# Interface mutations in a minibinder against pyridoxamine 5'-phosphate oxidase

Target, pyridoxamine 5'-phosphate oxidase from the Terrabacteria group: MNDPRLQTDRNVWLATVRPNGKPHLIPIWFVWHTEKFYICTEGKSVKIKNLKANPLVSISLEDGNKPVIAEGTATLIERPYPDDVAALFQQKYNWNINNVDTEGSYTVLIEIAPQKWLNWQS

Starting minibinder, 63 residues: SNAAFDAARRLMETVIALVGNDPEYPESKVERLRELYRRFMAARSPEEATAIFTEFERFLPYL

Folding the sequences together gives this model.
């Protein structure tokens, strides 16, 4: 997938599944790198509780008129985070996710591997 | 710009509605988002509004 909005859009909508089956959906910062989405987050968040029980996700860019939607699976990564991913968060958001002194509460990096793309702009 | 301000406002309002109706979130998290929204709406410059919206976005990882 090479849509330029994967580099420039600020947020994705991330869908996860609660242990009781109820969907959870929120916007969040991301980077697109090596054919994967990366999201840095707090380990006690609702999304992490959901992903520990069920790694299946759906993820969407914001514009419903030109949809870019992926279904995939999440892998949870603990510190130290890969330097190339951390550099991309710094470039895109001025956010050093590896700075434990200021960002220590962001204890999980979610890696999402897309398995299916649901876009109809061809 | 006005379009960027409106987009940020709508995202903040949408997140607050989603989180405020979800019993898994303690009221303290909802109130934090509402406080950021009130500060955003009261911002006196585009630079101040952008900084507050960035702070709101930096809270999303806790949801």
């Amino acid at each position: 997938m090479n849509d330029p909005r994967l580099q420039t859009d600020r947020n994705v909508w991330l869908a996860t599944v609660r242990p009781n089956g109820k969907p959870h959906l929120i916007p969040i910062w991301f980077v697109w790198h090596t054919e994967k989405f990366y999201i840095c987050t707090e380990g006690k968040s609702v999304k992490i509780k959901n992903l520990k029980a069920n790694p299946l996700v759906s993820i969407s860019l914001e514009d419903g008129n030109k949809p870019v939607i992926a279904e995939g699976t999440a892998t949870l990564i603990e510190r130290p985070y890969p330097d190339d991913v951390a550099a991309l968060f710094q470039q895109k958001y001025n956010w050093n996710i590896n700075n434990v002194d200021t960002e220590g509460s962001y204890t999980v990096l979610i890696e999402i591997a897309p398995q299916k793309w649901l876009n109809w702009q061809s | 710009s006005n379009a960027a301000f409106d987009a940020a406002r709508r995202l903040m309002e949408t997140v607050i509605a989603l989180v405020g109706n979800d019993p898994e979130y303690p009221e303290s998290k909802v109130e934090r988002l509402r406080e950021l929204y009130r500060r955003f709406m009261a911002a006196r410059s585009p630079e101040e509004a952008t900084a507050i919206f960035t702070e709101f976005e930096r809270f999303l990882p806790y949801l």

The site combined nonpolar target residues (P27, I28, W29, V46, W95) with charged ones (R10, R18, E42, K49, E103). In the starting model, binder helix 1 lay against target P27, the following loop faced R18 and V46, and helix 3 ran past W29 toward T41 and E42. All structures and outcomes here came from computational prediction, not from laboratory measurement.

Each design was made from the best one so far, the incumbent, and compared with it. Mutations were carried forward only where stated.

## The binder loop and helix 3 at target R18 and W29

Design 1 introduced E24K in the binder loop, where E24 had formed salt bridges with target R18 and K49 and rested against V46. The mutation was predicted to impair binding severely. The variant could not be placed reliably on the target, probably because lysine replaced attraction to the basic residues with repulsion.

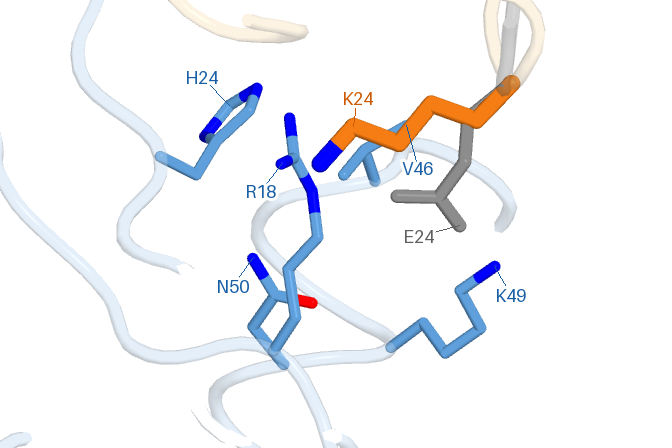
E24K, overlaid on the earlier design's pose near target R18, V46 and K49, with the old side chain in gray, the new one in orange and target residues in blue. The close-ups each come from a single predicted structure, whose polar contacts are dashed; a bond that most other predictions lack is treated as absent in the text.

Design 2 shortened the same glutamate with E24D and added T54I in helix 3, where threonine had touched target W29. The predicted outcome was a gain in binding, and both mutations entered the incumbent. D24 kept only the salt bridge to target R18, while I54 still lay against W29. Isoleucine may have suited the indole ring better than polar threonine did, but neither mutation was tested alone.

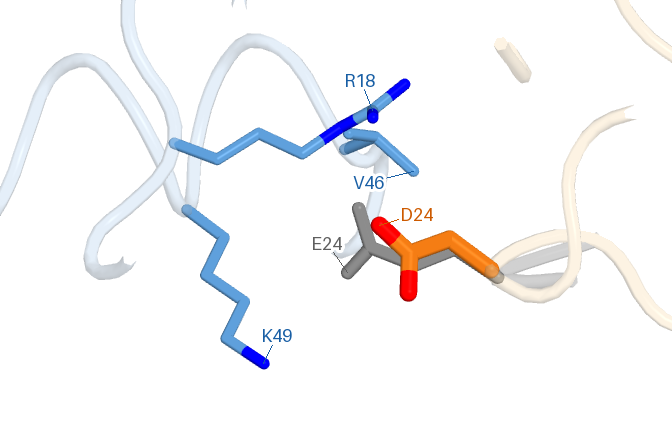
E24D with target R18, V46 and K49.

Design 3 made D22S at the loop's other salt bridge to target R18. Carrying it, the binder was greatly impaired in modelled binding. Serine only grazed R18, and new contacts elsewhere, including a salt bridge from binder K29 to target E42, did not compensate. The arginine appeared to need a charged partner at this position.

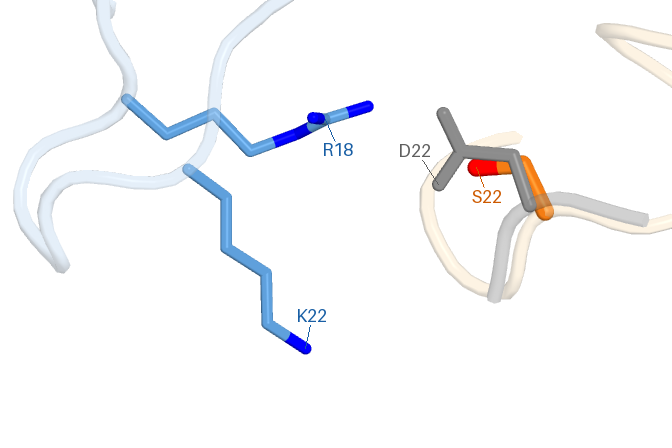
D22S with target R18 and K22.

Design 4 made E57F in helix 3. E57 had paired with target R10, hydrogen-bonded to N11 and W29, and lain against the W29 ring. Judged against the incumbent, the mutation conferred sharply diminished predicted binding. No dependable bound arrangement emerged, plausibly because phenylalanine could supply none of those polar interactions.

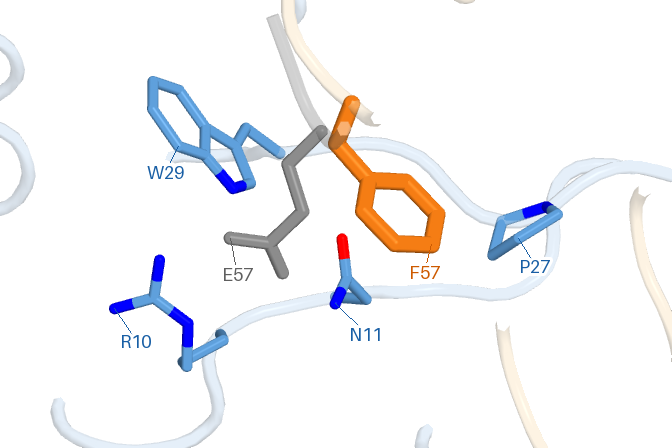
E57F, overlaid on the earlier design's pose, with target R10, N11 and W29.

Design 5 made Y25R in the loop, where tyrosine had hydrogen-bonded to target H24 and leaned on V46. Predicted binding went down steeply. Arginine preserved both contacts but brought its positive charge close to target R18, which made repulsion the likely cause.

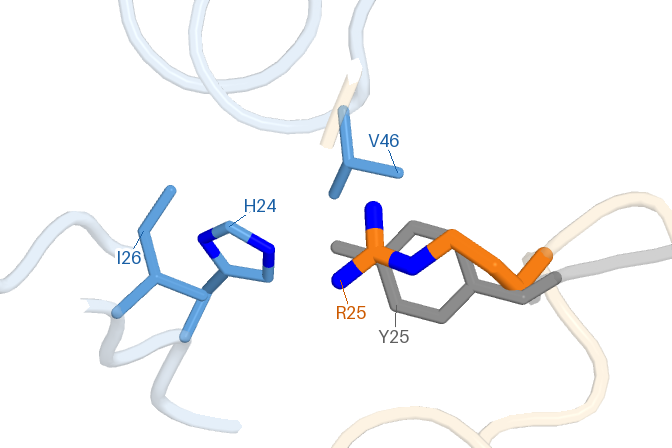
Y25R with target H24, I26 and V46.

## The surface around target P27 and the neighboring binder loop

Design 6 made L11N in helix 1, where leucine had packed against target P27. This was expected to weaken binding greatly. The asparagine made only glancing contact with target N11, P27 and E62, suggesting that a small polar amide could not replace leucine against the proline ring.

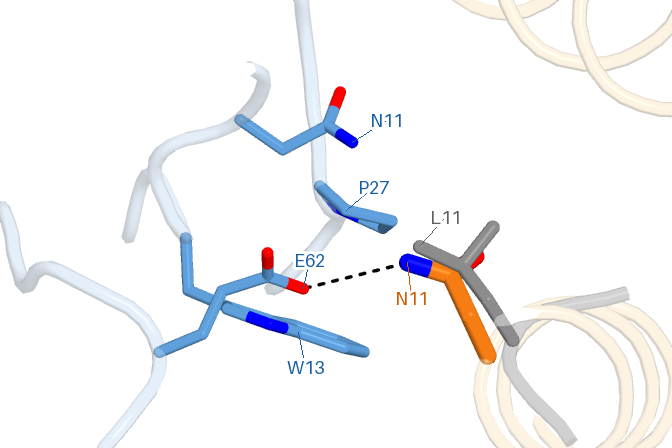
Binder L11N with target N11, W13, P27 and E62.

Design 7 combined R58Q and L60R in helix 3. R58 had contacted target W29 and W95, paired with E103 and made a backbone hydrogen bond to Y106, while L60 had rested on P27. The computed outcome was a large loss of binding, with no well-defined placement of the binder. Losing the R58 contacts or putting a charge against target P27 could each have contributed.

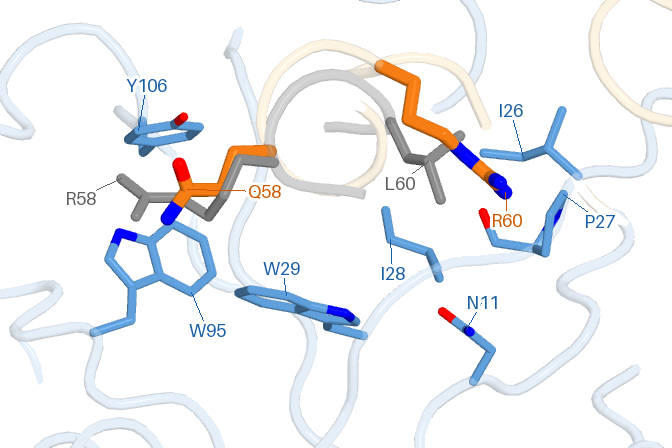
R58Q and L60R, overlaid on the earlier design's pose, with target P27, W29, W95 and Y106.

Design 8 paired D24E with Y25R, changing loop residues that had contacted target R18 (D24) and H24 and V46 (Y25). With both, the binder was predicted to bind far less well than the incumbent. E24 kept the salt bridge. R25 retained the bond to target H24, but lost V46 and again sat near R18. The longer acid apparently could not offset the arginine.

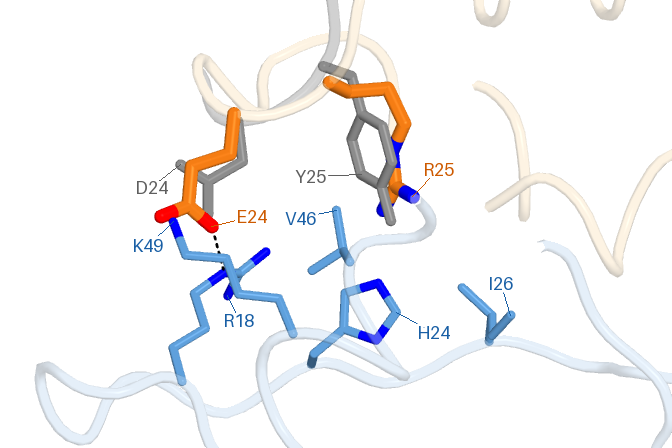
D24E and Y25R with target R18, H24, V46 and K49.

Design 9 combined L11I, at the contact with target P27, and F53Y, at a residue that had only brushed target R10. Together they conferred greatly diminished modelled binding. I11 scarcely reached P27, and Y53 just grazed target N11. Isoleucine branches closer to the backbone than leucine and may have fitted poorly, although F53Y could not be excluded as a cause.

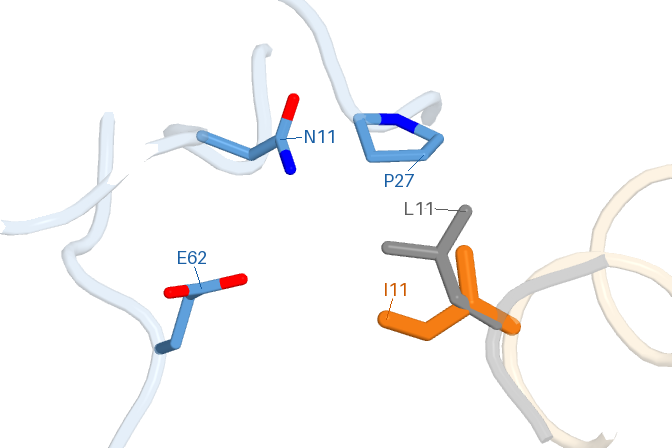
Binder L11I with target N11, P27 and E62.

Design 10 made F53I and E57Q, altering the marginal F53 contact with target R10 and the E57 network with R10, N11 and W29. Computed binding fell sharply. Q57 retained only its contacts with W29, I53 had no consistent partner, and binder I54 came away from W29. As with E57F, loss of the negative charge was a plausible cause, though here it was not isolated.

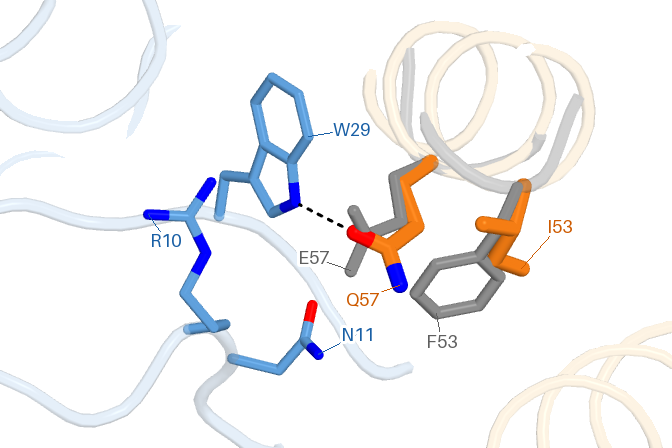
E57Q and F53I with target R10, N11 and W29.

Design 11 introduced I54F and L63F. I54 had lain against target W29, and L63 had shared a backbone hydrogen bond with V46. The pair was predicted to impair binding. F63 kept the backbone bond, whereas F54 contacted target R10 instead of W29. That shift may have been responsible, but the two effects were not separated.

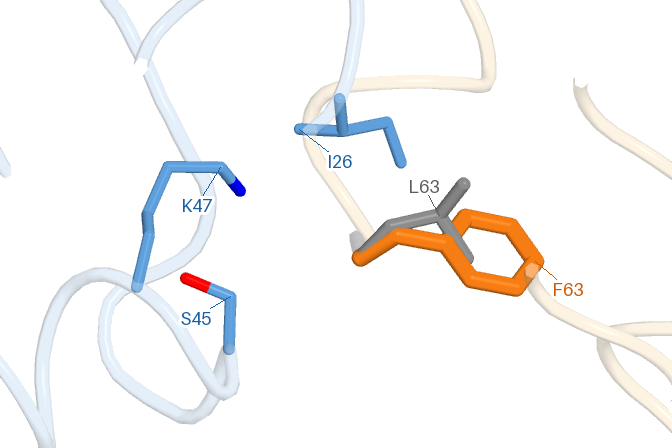
L63F with target I26, S45 and K47.

Design 12 made L11E at the helix 1 contact with target P27. The outcome was a predicted loss of binding, though a smaller one than with L11N. Glutamate still lay against P27, presumably through its methylene groups, but its charge approached target E62 and was probably repelled.

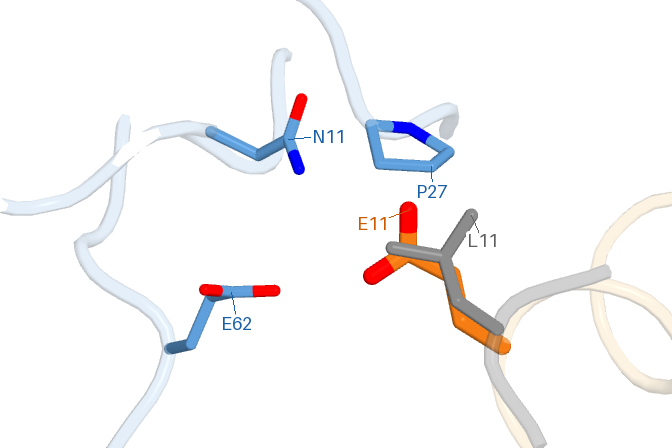
Binder L11E with target N11, P27 and E62.

Design 13 replaced the same P27-facing leucine through L11A. Carrying alanine, the binder was severely impaired in computed binding, and its position on the target became uncertain. A methyl group was probably too short to reach the proline, consistent with the large losses in other position 11 variants that weakened this contact.

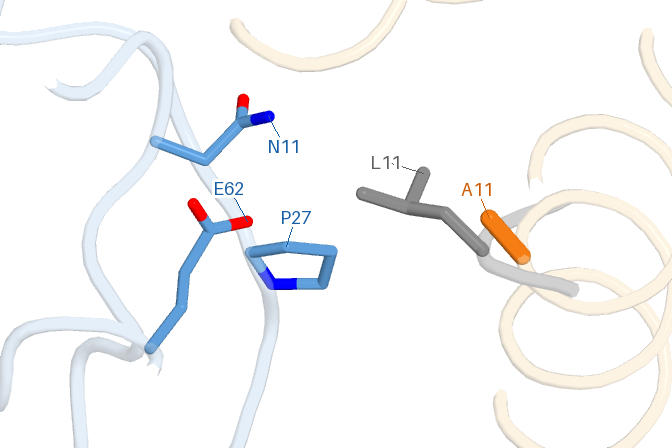
Binder L11A with target N11, P27 and E62.

## The end of helix 3, helix 1 and the loop

Design 14 combined L60R and P61K. L60 had rested on target P27, while P61 had touched T41 and Y106 and made backbone hydrogen bonds to T41, E42 and K47. Judged against the incumbent, the pair conferred much weaker predicted binding. R60 stayed on P27 and hydrogen-bonded to its backbone and to target N11. K61 kept the backbone bonds, reached target W95 and paired with E103. However, binder E57, R58 and Y62 lost hydrogen bonds to target N11, Y106 and S105, respectively, so the long basic side chains may have disturbed more than they added.

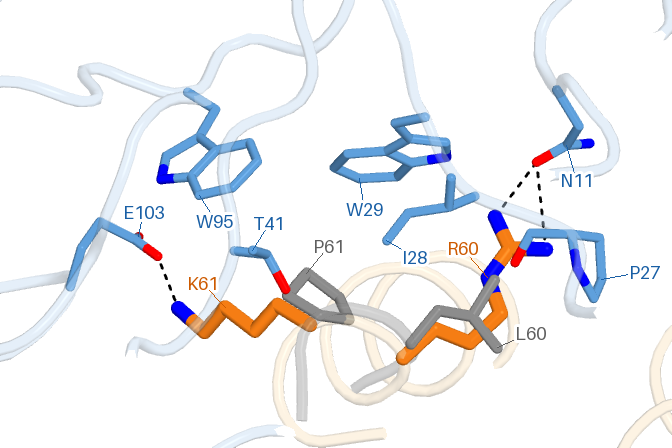
L60R and P61K with target N11, P27, T41, W95 and E103.

Design 15 made D24E at the salt bridge to target R18, together with Y25I at the contact with H24 and V46. Predicted binding stayed about level, and the incumbent was retained. E24 paired with target R18 and K49, while I25 kept V46 but lost H24. The tyrosine hydrogen bond thus seemed dispensable, although new contacts, including binder L63 with target I26, could have masked a cost.

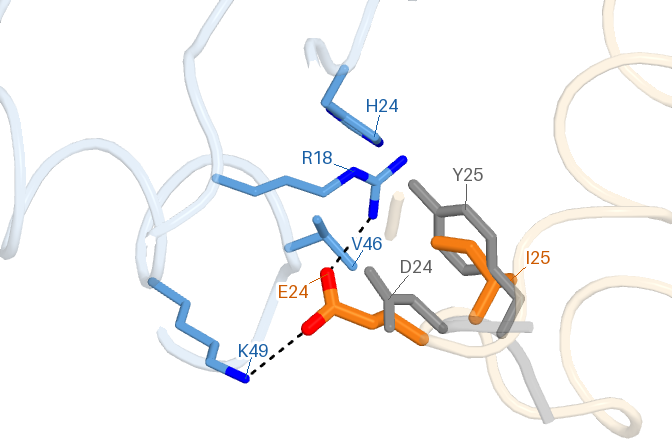
D24E and Y25I with target R18, H24, V46 and K49.

Design 16 made V15Q in helix 1, where valine had sat against target P27. The mutation was predicted to damage binding severely, and no trustworthy complex was obtained. A longer, polar side chain probably fitted this nonpolar contact poorly.

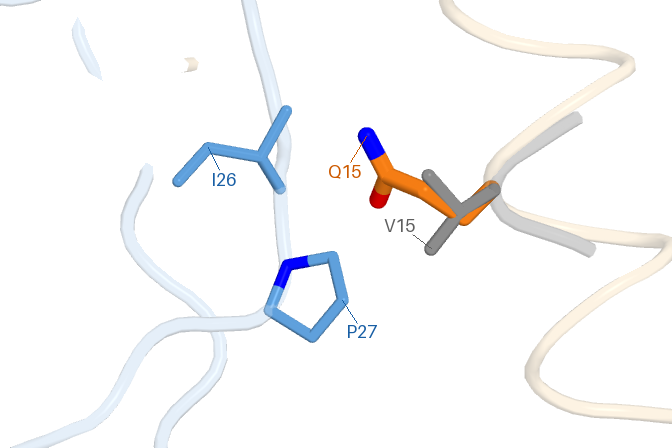
V15Q with target I26 and P27.

Design 17 made P61I, replacing the proline that had touched target T41 and Y106 and bonded through its backbone to T41, E42 and K47. The computed outcome was a gain in binding, and this design became the incumbent. I61 preserved the backbone bonds and packed against target T41, E42 and W95. Binder L60 gained a backbone bond to target K47, and E57 now also leaned on R10, while R58 lost its contacts with W95, E103 and Y106. The larger nonpolar side chain probably filled the space beside W95 well enough to outweigh those losses.

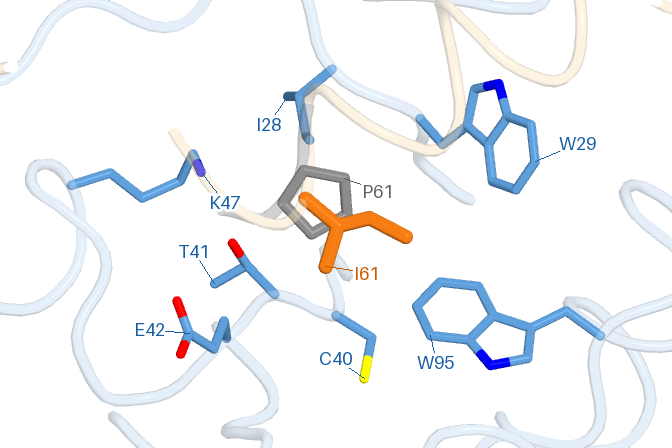
P61I with target T41, E42, K47 and W95.

Design 18 combined D24G and Y62L. In the new incumbent, D24 had paired with target R18, and Y62 had lain against E42 and hydrogen-bonded to E103. With these mutations, the binder was impaired in modelled binding. G24 made no lasting contact, and L62 kept only E42. Either lost polar interaction could have mattered.

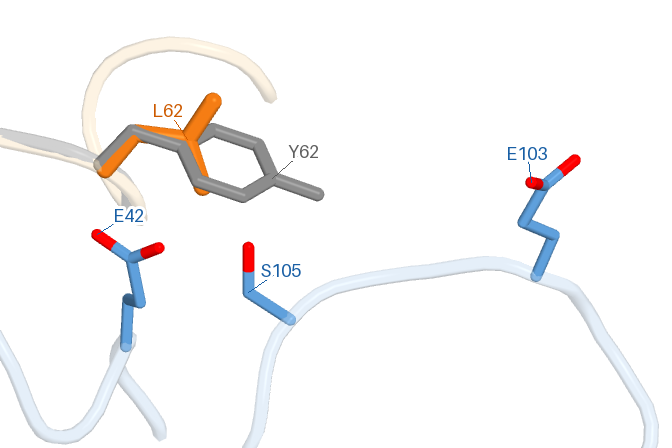
Y62L with target E42, E103 and S105.

Design 19 made D24P alone, again at the salt bridge to target R18. It conferred diminished predicted binding relative to the incumbent. Proline found no stable partner, although binder D22 gained a salt bridge to target K22. As in design 18, binder L60 and I61 lost packing against target I28 and E42, respectively. The missing acid was the simplest explanation, though altered loop geometry may have contributed.

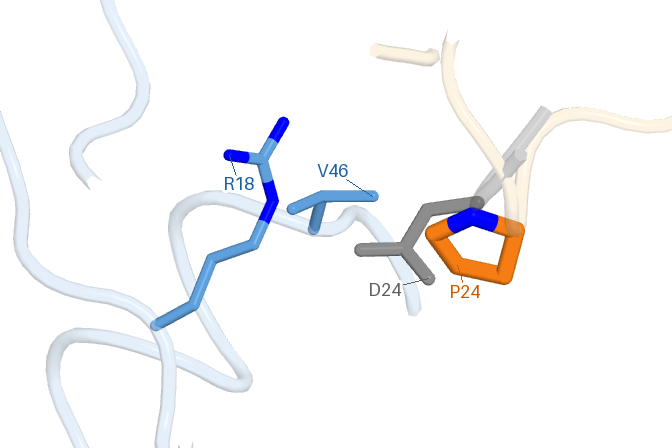
D24P with target R18 and V46.

## The interface as a whole

Design 17 was the best overall. It carried E24D, T54I and P61I, had a confidently modelled interface, and was predicted to bind far better than the starting minibinder.

Final sequence: SNAAFDAARRLMETVIALVGNDPDYPESKVERLRELYRRFMAARSPEEATAIFIEFERFLIYL

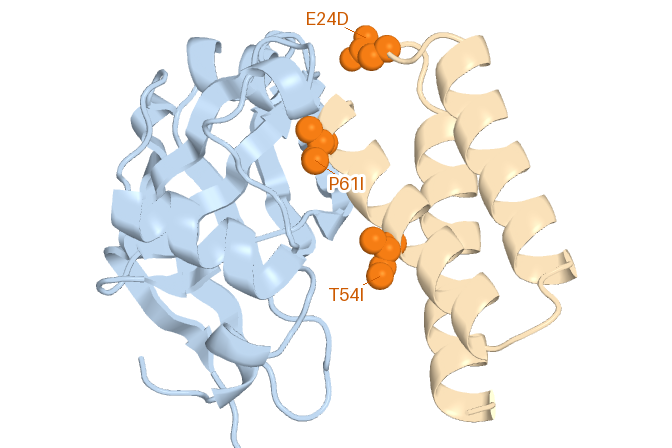
The whole final complex, with the target in pale blue, the binder in pale orange and the side chains changed by E24D, T54I and P61I as orange spheres.

The predictions favored nonpolar packing around target P27, supplied by binder L11, V15 and L60. Small or polar replacements at position 11 and glutamine at 15 fared poorly, as did both designs containing L60R. Along helix 3, they favored glutamate at 57 for target R10, N11 and W29, and isoleucine at 61 to reach W95 with the backbone bonds intact. Support for binder I54, R58 and Y62 was less direct, because these positions changed only alongside others.

In the binder loop, the predictions favored acids at 22 and 24 facing target R18, and an uncharged side chain at 25 able to pack against V46. The main things to avoid were positive charge near target R18, negative charge near E62, and substitutions that gave up the P27 packing or the salt bridges to R10 and R18.